# Substitutions in an antibody Fv designed against acylphosphatase

The target is an acylphosphatase from Acidobacteriota, from a family of small enzymes that hydrolyze acyl phosphates.

Target sequence: MITAKRYFVQGRVQGVGFRFFVEDVASGLGLKGFVRNLSDGRVEVYAVGEESVLDRLRDQLQVGPRSSRVEQVVEMAAEVVHSKTFCIERSL

The modelled site centers on the target helix running from Ser52 to Val63. Leu29 and Gly30 lie on one flank, and on the other a loop around Pro65 leads into the strand carrying Val70 and Glu71.

Starting Fv, numbered sequentially along each chain: VH: QVQLVQSGAEVKKPGSSVKVSCKASGGTSTKYFISWVRQAPGQGLEYLGYIVMGNGNARYNQKFKGRVTITADKSTSTAYMELSSLRSEDTAVYYCARDPQYYSGDYKLAYWGQGTMVTVSS VL: DVVMTQSPLSLPVTLGQPASISCRSSQSLVLGLAPQLLYWFQQRPGQSPRRLIYKVSNRSSGVPDRFSGSGSGTDFTLKISRVEAEDVGVYYCMQGTYYPYTFGQGTKLEIK

This is the structural model for those sequences.
């Protein structure tokens, strides 16, 4: 079953290659959606795919790239919005 | 050089609780998972859950709903697994295990502790 | 939960001969482009489990190249090209695709 989730990643997660990490992971998992920085210092991830594959993305978000420090990942259900790729979106 | 050292064997009565510790050392990262797996005598392996050491987030196998609590003390690099309302069928060796230092949760259970025997008997 | 079924459960082998252990999952581990999370562990008598293989076919560090993993979907195989005395123990497959992760029942390898 295809579903959608939003993830909000808190910690030292901006300016550390986090968005590139997420894009690489999500593309390798075949997920669609986007990642972007938020003005409050969080990283937002929107992803569409099989629920068990989204679980794998969530586990990877708990780790993050080498220079990051992930303090919390908040997971929310979201509406499915179809896209062709997983991409980095403009910061908000 | 990653090492996981667990607390010693325990003998418990039915209805009580046990708390097993797992101290990680030899790595340079705080970004890893500790998983808990048990093995009843003469039987196979059963996954209990994991914890992210950096932020304390835990996830449990629903089979043990309400009886297993996994926690961490980041300052000592120690994870704990507590199993409550013990039954004789909980008699097992309890293992902790962690992912490689640098890989995501996709590649878990790379390094294993020595195991902690928990015996539940009247 | 995904059921992992191993065969055989008991595997007597002559030293120097090949060995093969089958693992079958009750659900396909193929989910689009995502790598299949299928693991193999070795547990020698009286010891903790040791991860041999991750992601179907990748050997963990320090694992001899006589161990190889293969398969896809629901059917997976661990092969030992030439069994040595140190290979005695119980072998477990595990799937990490669906939570909770689940193990096969184990295959006891013995030297006859």

All structures and binding outcomes here are computed predictions, not measurements. Each variant is built from and compared with the best design so far, called the reference. Binder residues are marked heavy or light; all others belong to the target.

## Heavy Lys31→Tyr/Val52→Ser/Asp106→Trp

Heavy Lys31 hydrogen-bonds to the backbone of Val63, Pro65 and Ser68, heavy Val52 rests against Gln62, and heavy Asp106 forms a salt bridge with Arg56. Replacing them makes predicted binding far inferior to the reference. No reliable pose emerges, though the loss of both charged anchors is a plausible cause.

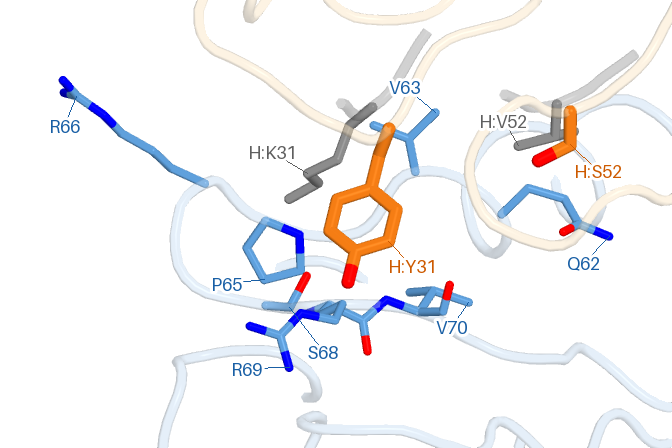
Heavy Lys31→Tyr/Val52→Ser laid onto the reference pose, with old side chains gray, new ones orange and target residues, including Gln62, Val63 and Ser68, blue. Each close-up shows one of several predicted models, with close polar atoms joined by dashes; the discussion ignores those that don't recur across predictions.

## Heavy Lys31→Arg with light Gly96→Ala/Tyr99→Phe

Heavy Lys31 grips the target loop, while neither light residue makes a lasting contact. The computed effect on binding is strongly detrimental. Heavy Arg31 bonds to the backbone of Arg66 in place of lysine's partners and brings its positive charge near that residue's own. Repulsion may contribute, although the light substitutions, still out of contact, could act indirectly.

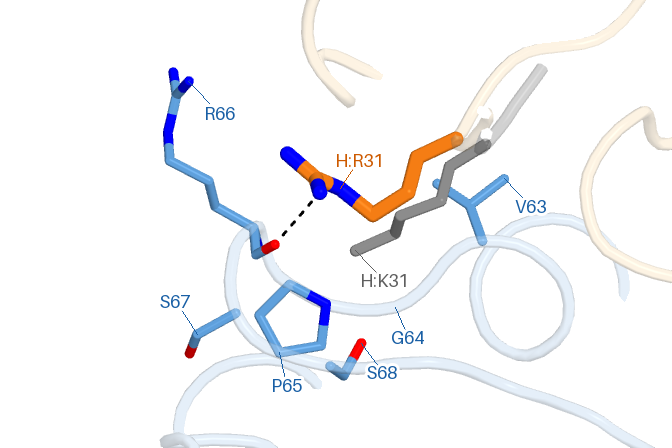
Heavy Lys31→Arg with target Val63, Pro65 and Arg66.

## Heavy Lys31→Arg with light Leu31→Thr/Leu33→Asn

Heavy Lys31 holds the loop backbone, light Leu31 lies against Glu50 and Val53, and light Leu33 covers Gly30. The prediction is a large impairment. The binder's placement is uncertain, but the polar replacements may weaken light-chain packing on top of any cost from arginine.

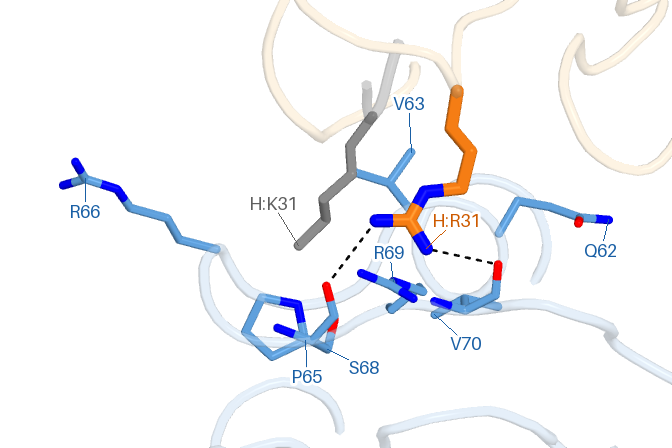
Heavy Lys31→Arg with target Val63, Arg66 and Ser68.

## Light Leu33→Ile/Tyr98→His

Light Leu33 touches Gly30, and light Tyr98 leans on Ser52. This variant is a keeper, predicted to bind better, and becomes the reference. Light Ile33 reaches Leu29 as well as Gly30, while light His98 hydrogen-bonds to Ser52. Isoleucine's different branching may suit this nonpolar patch, but either substitution could account for the gain.

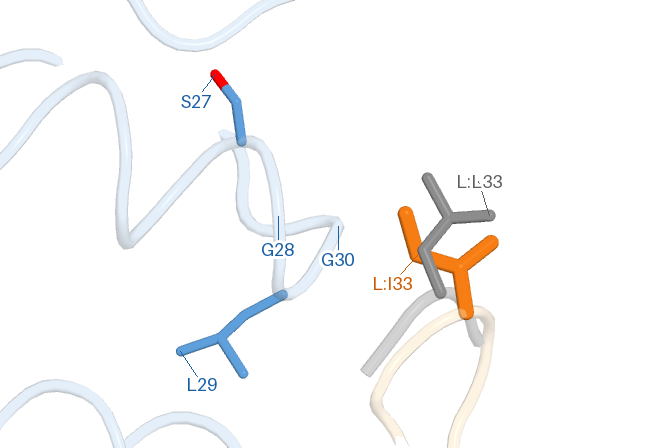
Light Leu33→Ile with target Leu29 and Gly30.

## Heavy Val52→Thr/Arg59→Ser

Heavy Val52 contacts Gln62, and heavy Arg59 pairs with Asp55 while sitting near the like-charged Arg58. Against the reference, modelled binding is far worse. The complex has no dependable geometry; giving up the salt bridge may cost more than relieving the repulsion returns.

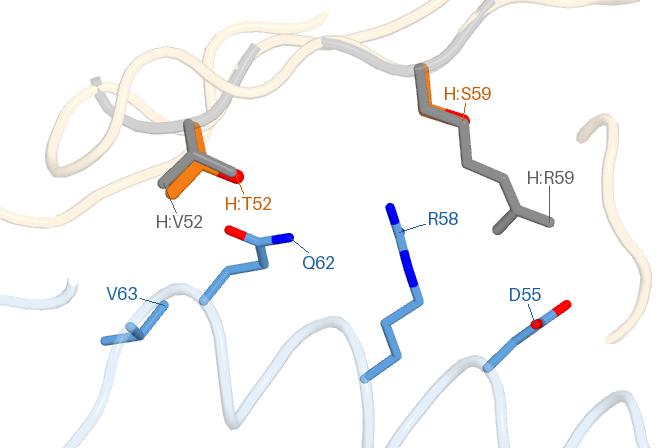
Heavy Val52→Thr/Arg59→Ser overlaid on the reference pose, with target Asp55, Arg58 and Gln62.

## Heavy Tyr50→Phe with light Tyr99→Arg

Heavy Tyr50 hydrogen-bonds to Asp59, and light Tyr99 now grazes Asp55. Together the substitutions are expected to make the binder far inferior. Phenylalanine lacks the hydroxyl for that bond, but without a trustworthy pose its effect cannot be separated from the added charge.

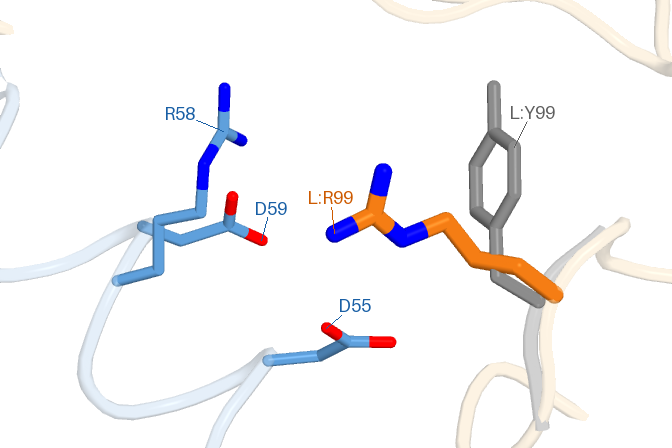
Light Tyr99→Arg overlaid on the reference pose, with target Asp55, Arg58 and Asp59.

## Heavy Lys31→Thr/Asn55→Ser

In this reference, heavy Lys31 bonds to the backbone of Val63 and Ser68. Heavy Asn55 bonds to Gln62 and the Val70 backbone and touches Glu71. The predicted effect of shortening both is detrimental.

Heavy Thr31 keeps only packing against Val63, and heavy Ser55 only the Gln62 bond, probably for lack of reach. Elsewhere, light Leu31 leaves Glu50, and heavy Lys108 gains a salt bridge with Asp59 that apparently does not compensate.

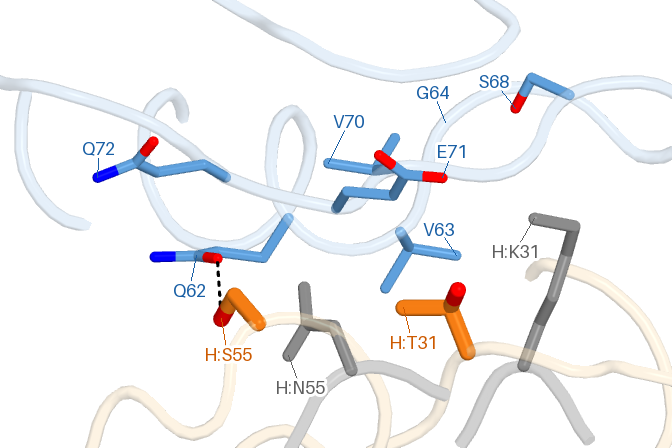
Heavy Lys31→Thr/Asn55→Ser with target Gln62, Val63, Val70 and Glu71.

## Heavy Val52→Gln with light Leu31→Tyr

Heavy Val52 sits against Gln62, and light Leu31 against Glu50 and Val53. The computed result is a severe impairment. No convincing pose is found, so crowding by the larger side chains is only a guess.

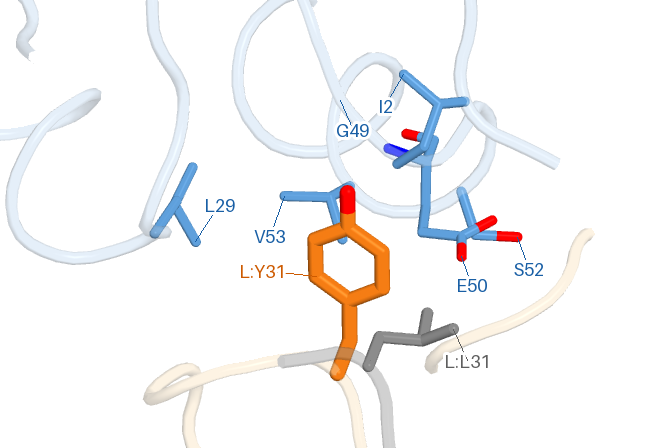
Light Leu31→Tyr overlaid on the reference pose, with target Glu50, Ser52 and Val53.

## Heavy Lys31→Arg with light Ile33→Gly

Heavy Lys31 engages the loop, and light Ile33 covers Leu29 and Gly30. This variant is one to drop, with far worse predicted binding. Its contacts are unresolved, but glycine has no side chain to pack, so both flanks may be disturbed at once.

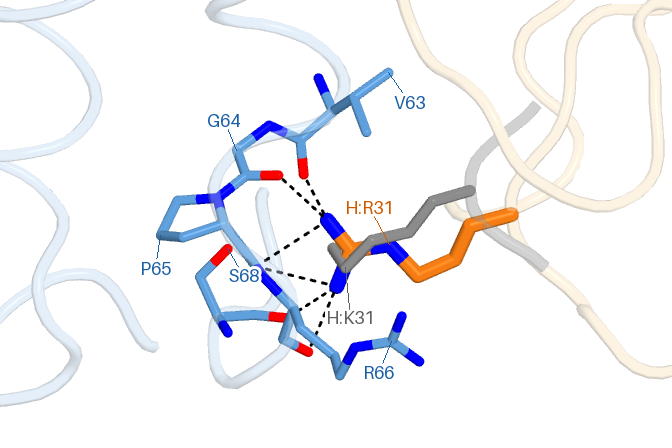
Heavy Lys31→Arg with target Val63, Pro65, Arg66 and Ser68.

## Heavy Tyr50→His with light Leu37→Phe

Heavy Tyr50 bonds to Asp59, and light Leu37 lies along Arg56. Compared with the reference, expected binding is far worse.

Heavy His50 only brushes Asp59. Light Phe37 keeps Arg56 and, along with light Pro35, reaches Leu29, which light Ile33 loses. Arg56 trades its hydrogen bond to the light Pro35 backbone for one to light Gly96. The missing Asp59 bond, this rearrangement or both may be responsible.

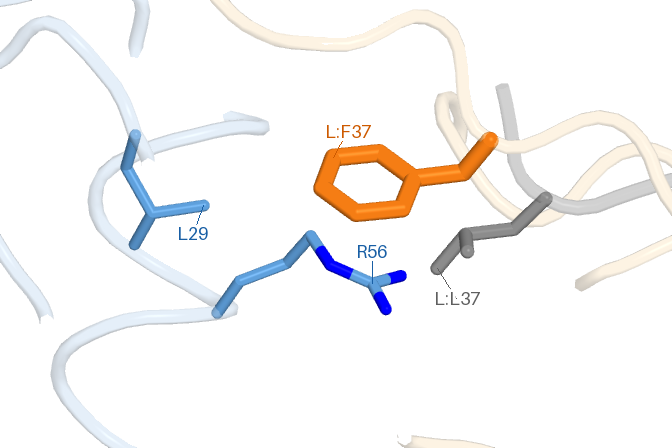
Light Leu37→Phe with target Leu29 and Arg56.

## Heavy Asp99→Ser with light His98→Tyr/Tyr99→Phe

Heavy Asp99 has no persistent target contact, light His98 bonds to Ser52, and light Tyr99 skims Asp55. These substitutions make predicted binding superior, and all pass into the new reference.

Light Tyr98 again rests on Ser52, while heavy Ser99 and light Phe99 make no stable contact. The gains appear elsewhere: heavy Lys108 forms a salt bridge with Asp59, heavy Tyr50 packs against that same residue, and heavy Lys31 recovers its Pro65 backbone bond. Removing the heavy Asp99 charge might free heavy Lys108 for the target, but no variant isolates this.

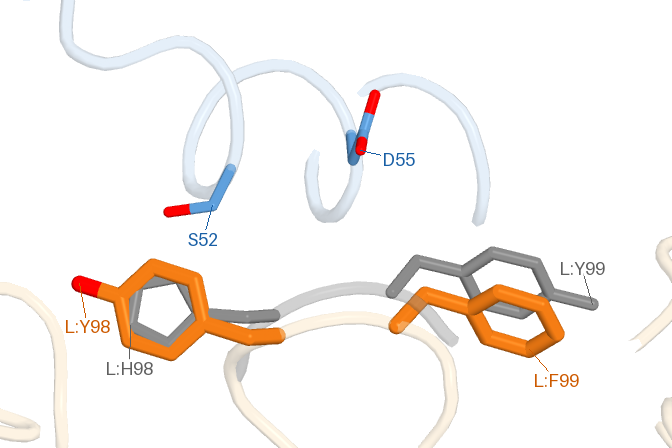
Light His98→Tyr/Tyr99→Phe with target Ser52 and Asp55.

## Heavy Lys31→Phe/Tyr107→Glu

Heavy Lys31 bonds to and packs along the loop, and heavy Tyr107 contacts Gln60. The modelled effect is strongly detrimental, leaving no credible pose. A phenyl ring cannot donate lysine's hydrogen bonds, and glutamate may be unwelcome near Asp59.

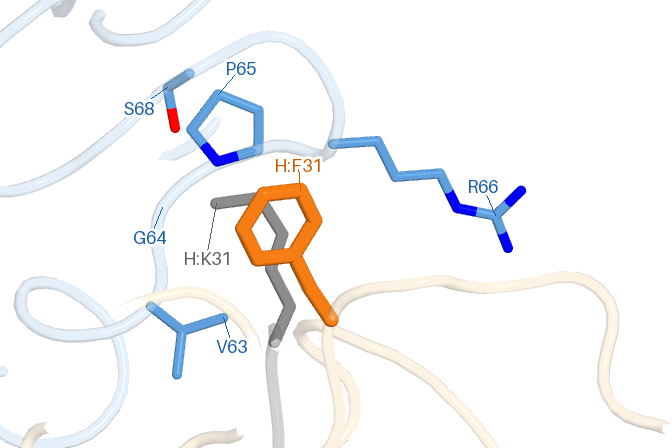
Heavy Lys31→Phe with target Val63, Pro65 and Ser68.

## Heavy Phe33→Met/Lys108→Val

Heavy Phe33 lies across Asp59 and Val63, and heavy Lys108 pairs with Asp59. A large impairment is predicted. Heavy Met33 scarcely reaches Val63, and heavy Val108 makes no lasting contact. Heavy Lys31 gains Gly64 but loses hydrogen bonds to Pro65 and the Ser68 side chain, while light Thr97 gains one to Arg56. A weaker hold around Asp59 probably contributes.

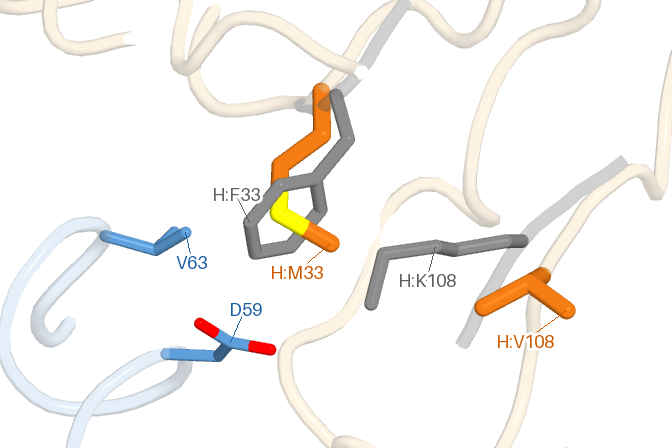
Heavy Phe33→Met/Lys108→Val with target Asp59 and Val63.

## Heavy Asn55→Thr with light Tyr98→His

Heavy Asn55 bonds to Gln62 and touches Glu71, and light Tyr98 rests on Ser52. The variant is kept as the reference, with better predicted binding.

Heavy Thr55 retains the bond and packs against Gln62, Val70 and Glu71, whereas light His98 only grazes Ser52. Heavy Arg59 adds packing with Asp55, though heavy Lys31 loses packing with Pro65, as does heavy Asn57 with Gln62. Threonine's hydroxyl and methyl plausibly supply bonding and packing together, but histidine may share the credit.

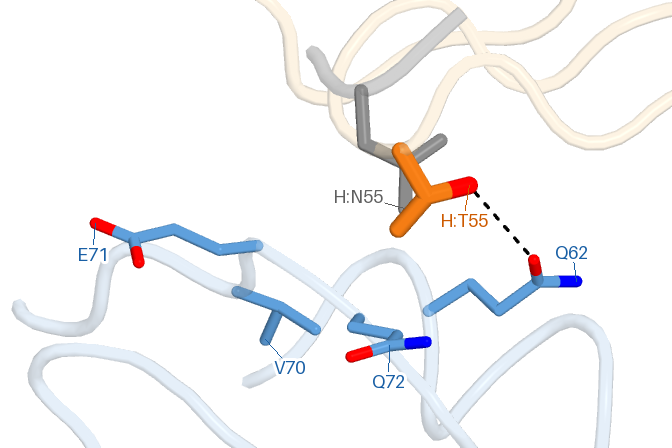
Heavy Asn55→Thr with target Gln62, Val70 and Glu71.

## Heavy Val52→Phe/Thr55→Ser

Both original residues contact Gln62, and heavy Thr55 also meets Val70 and Glu71. Relative to the reference, computed binding is worse. Heavy Phe52 reaches Gln62 and Val63, while heavy Lys31 loses its Val63 packing and heavy Ser55 keeps only the Gln62 bond. The ring may crowd the lysine, and serine's missing methyl likely costs the strand contacts.

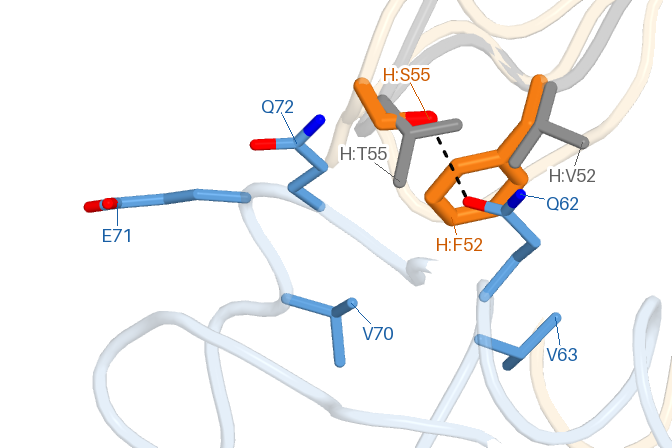
Heavy Val52→Phe/Thr55→Ser with target Gln62, Val63, Val70 and Glu71.

## Light Ile33→Tyr/Leu37→Trp/His98→Ser

Light Ile33 covers Leu29 and Gly30, light Leu37 contacts Arg56, and light His98 brushes Ser52. The substitutions are predicted to make the binder far inferior, so the reference stands.

Light Trp37 spreads over Leu29, Val53 and Arg56, but light Tyr33 and light Ser98 make only glancing contact. Light Ala34 loses Leu29, and heavy Arg59 loses its Asp55 packing. Arg56 again switches from light Pro35 to light Gly96, suggesting that a ring at light position 37 displaces the surrounding loop.

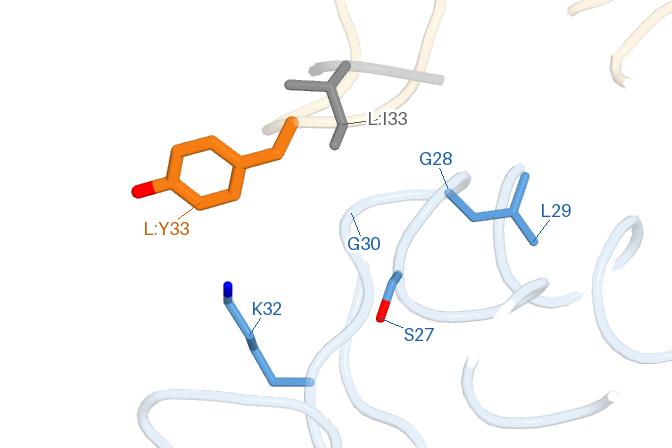
Light Ile33→Tyr with target Leu29, Gly30 and Lys32.

## The resulting design and what the target wants

The best design carries heavy Asn55→Thr/Asp99→Ser and light Leu33→Ile/Tyr98→His/Tyr99→Phe. It is predicted to bind far better than the starting Fv, with a confidently modelled interface.

Final Fv: VH: QVQLVQSGAEVKKPGSSVKVSCKASGGTSTKYFISWVRQAPGQGLEYLGYIVMGTGNARYNQKFKGRVTITADKSTSTAYMELSSLRSEDTAVYYCARSPQYYSGDYKLAYWGQGTMVTVSS VL: DVVMTQSPLSLPVTLGQPASISCRSSQSLVLGIAPQLLYWFQQRPGQSPRRLIYKVSNRSSGVPDRFSGSGSGTDFTLKISRVEAEDVGVYYCMQGTHFPYTFGQGTKLEIK

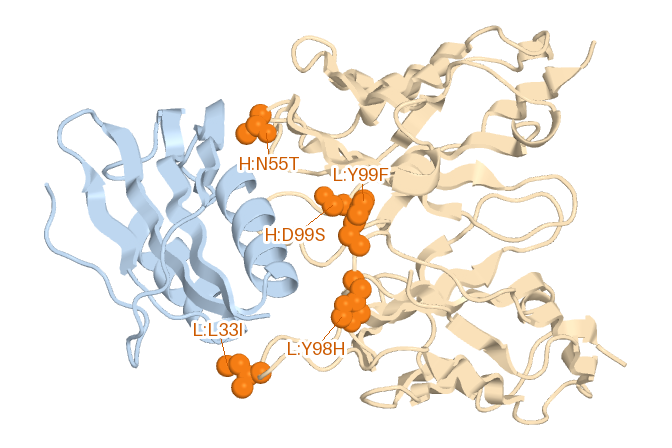
The whole final complex, with the target pale blue, the binder pale orange and side chains that differ from the start as orange spheres.

Along the helix, the predictions favor complementary charges: heavy Arg59 for Asp55, heavy Asp106 for Arg56 and heavy Lys108 for Asp59. The heavy Phe33 ring and the heavy Tyr50 hydroxyl complete the hold on Asp59.

At the loop and strand, they favor heavy Lys31 as a long donor to the backbone, with heavy Tyr102 against Arg66. Around Gln62 they favor compact heavy Val52 and hydrogen bonds from heavy Asn57 and heavy Thr55, which also packs against the strand. The opposite flank suits aliphatic side chains: light Leu31, light Ile33 and light Ala34 over Leu29, Gly30 and Val53, and light Leu37 along Arg56. Light position 98 seems more tolerant, since changes in both directions between histidine and tyrosine accompany gains.

The predictions disfavor replacing heavy Lys31, even with arginine, as well as removing salt bridges, shrinking heavy position 55 to serine, and putting aromatic rings at light positions 31, 33 or 37. Every variant combines substitutions, so these preferences for individual positions remain inferences.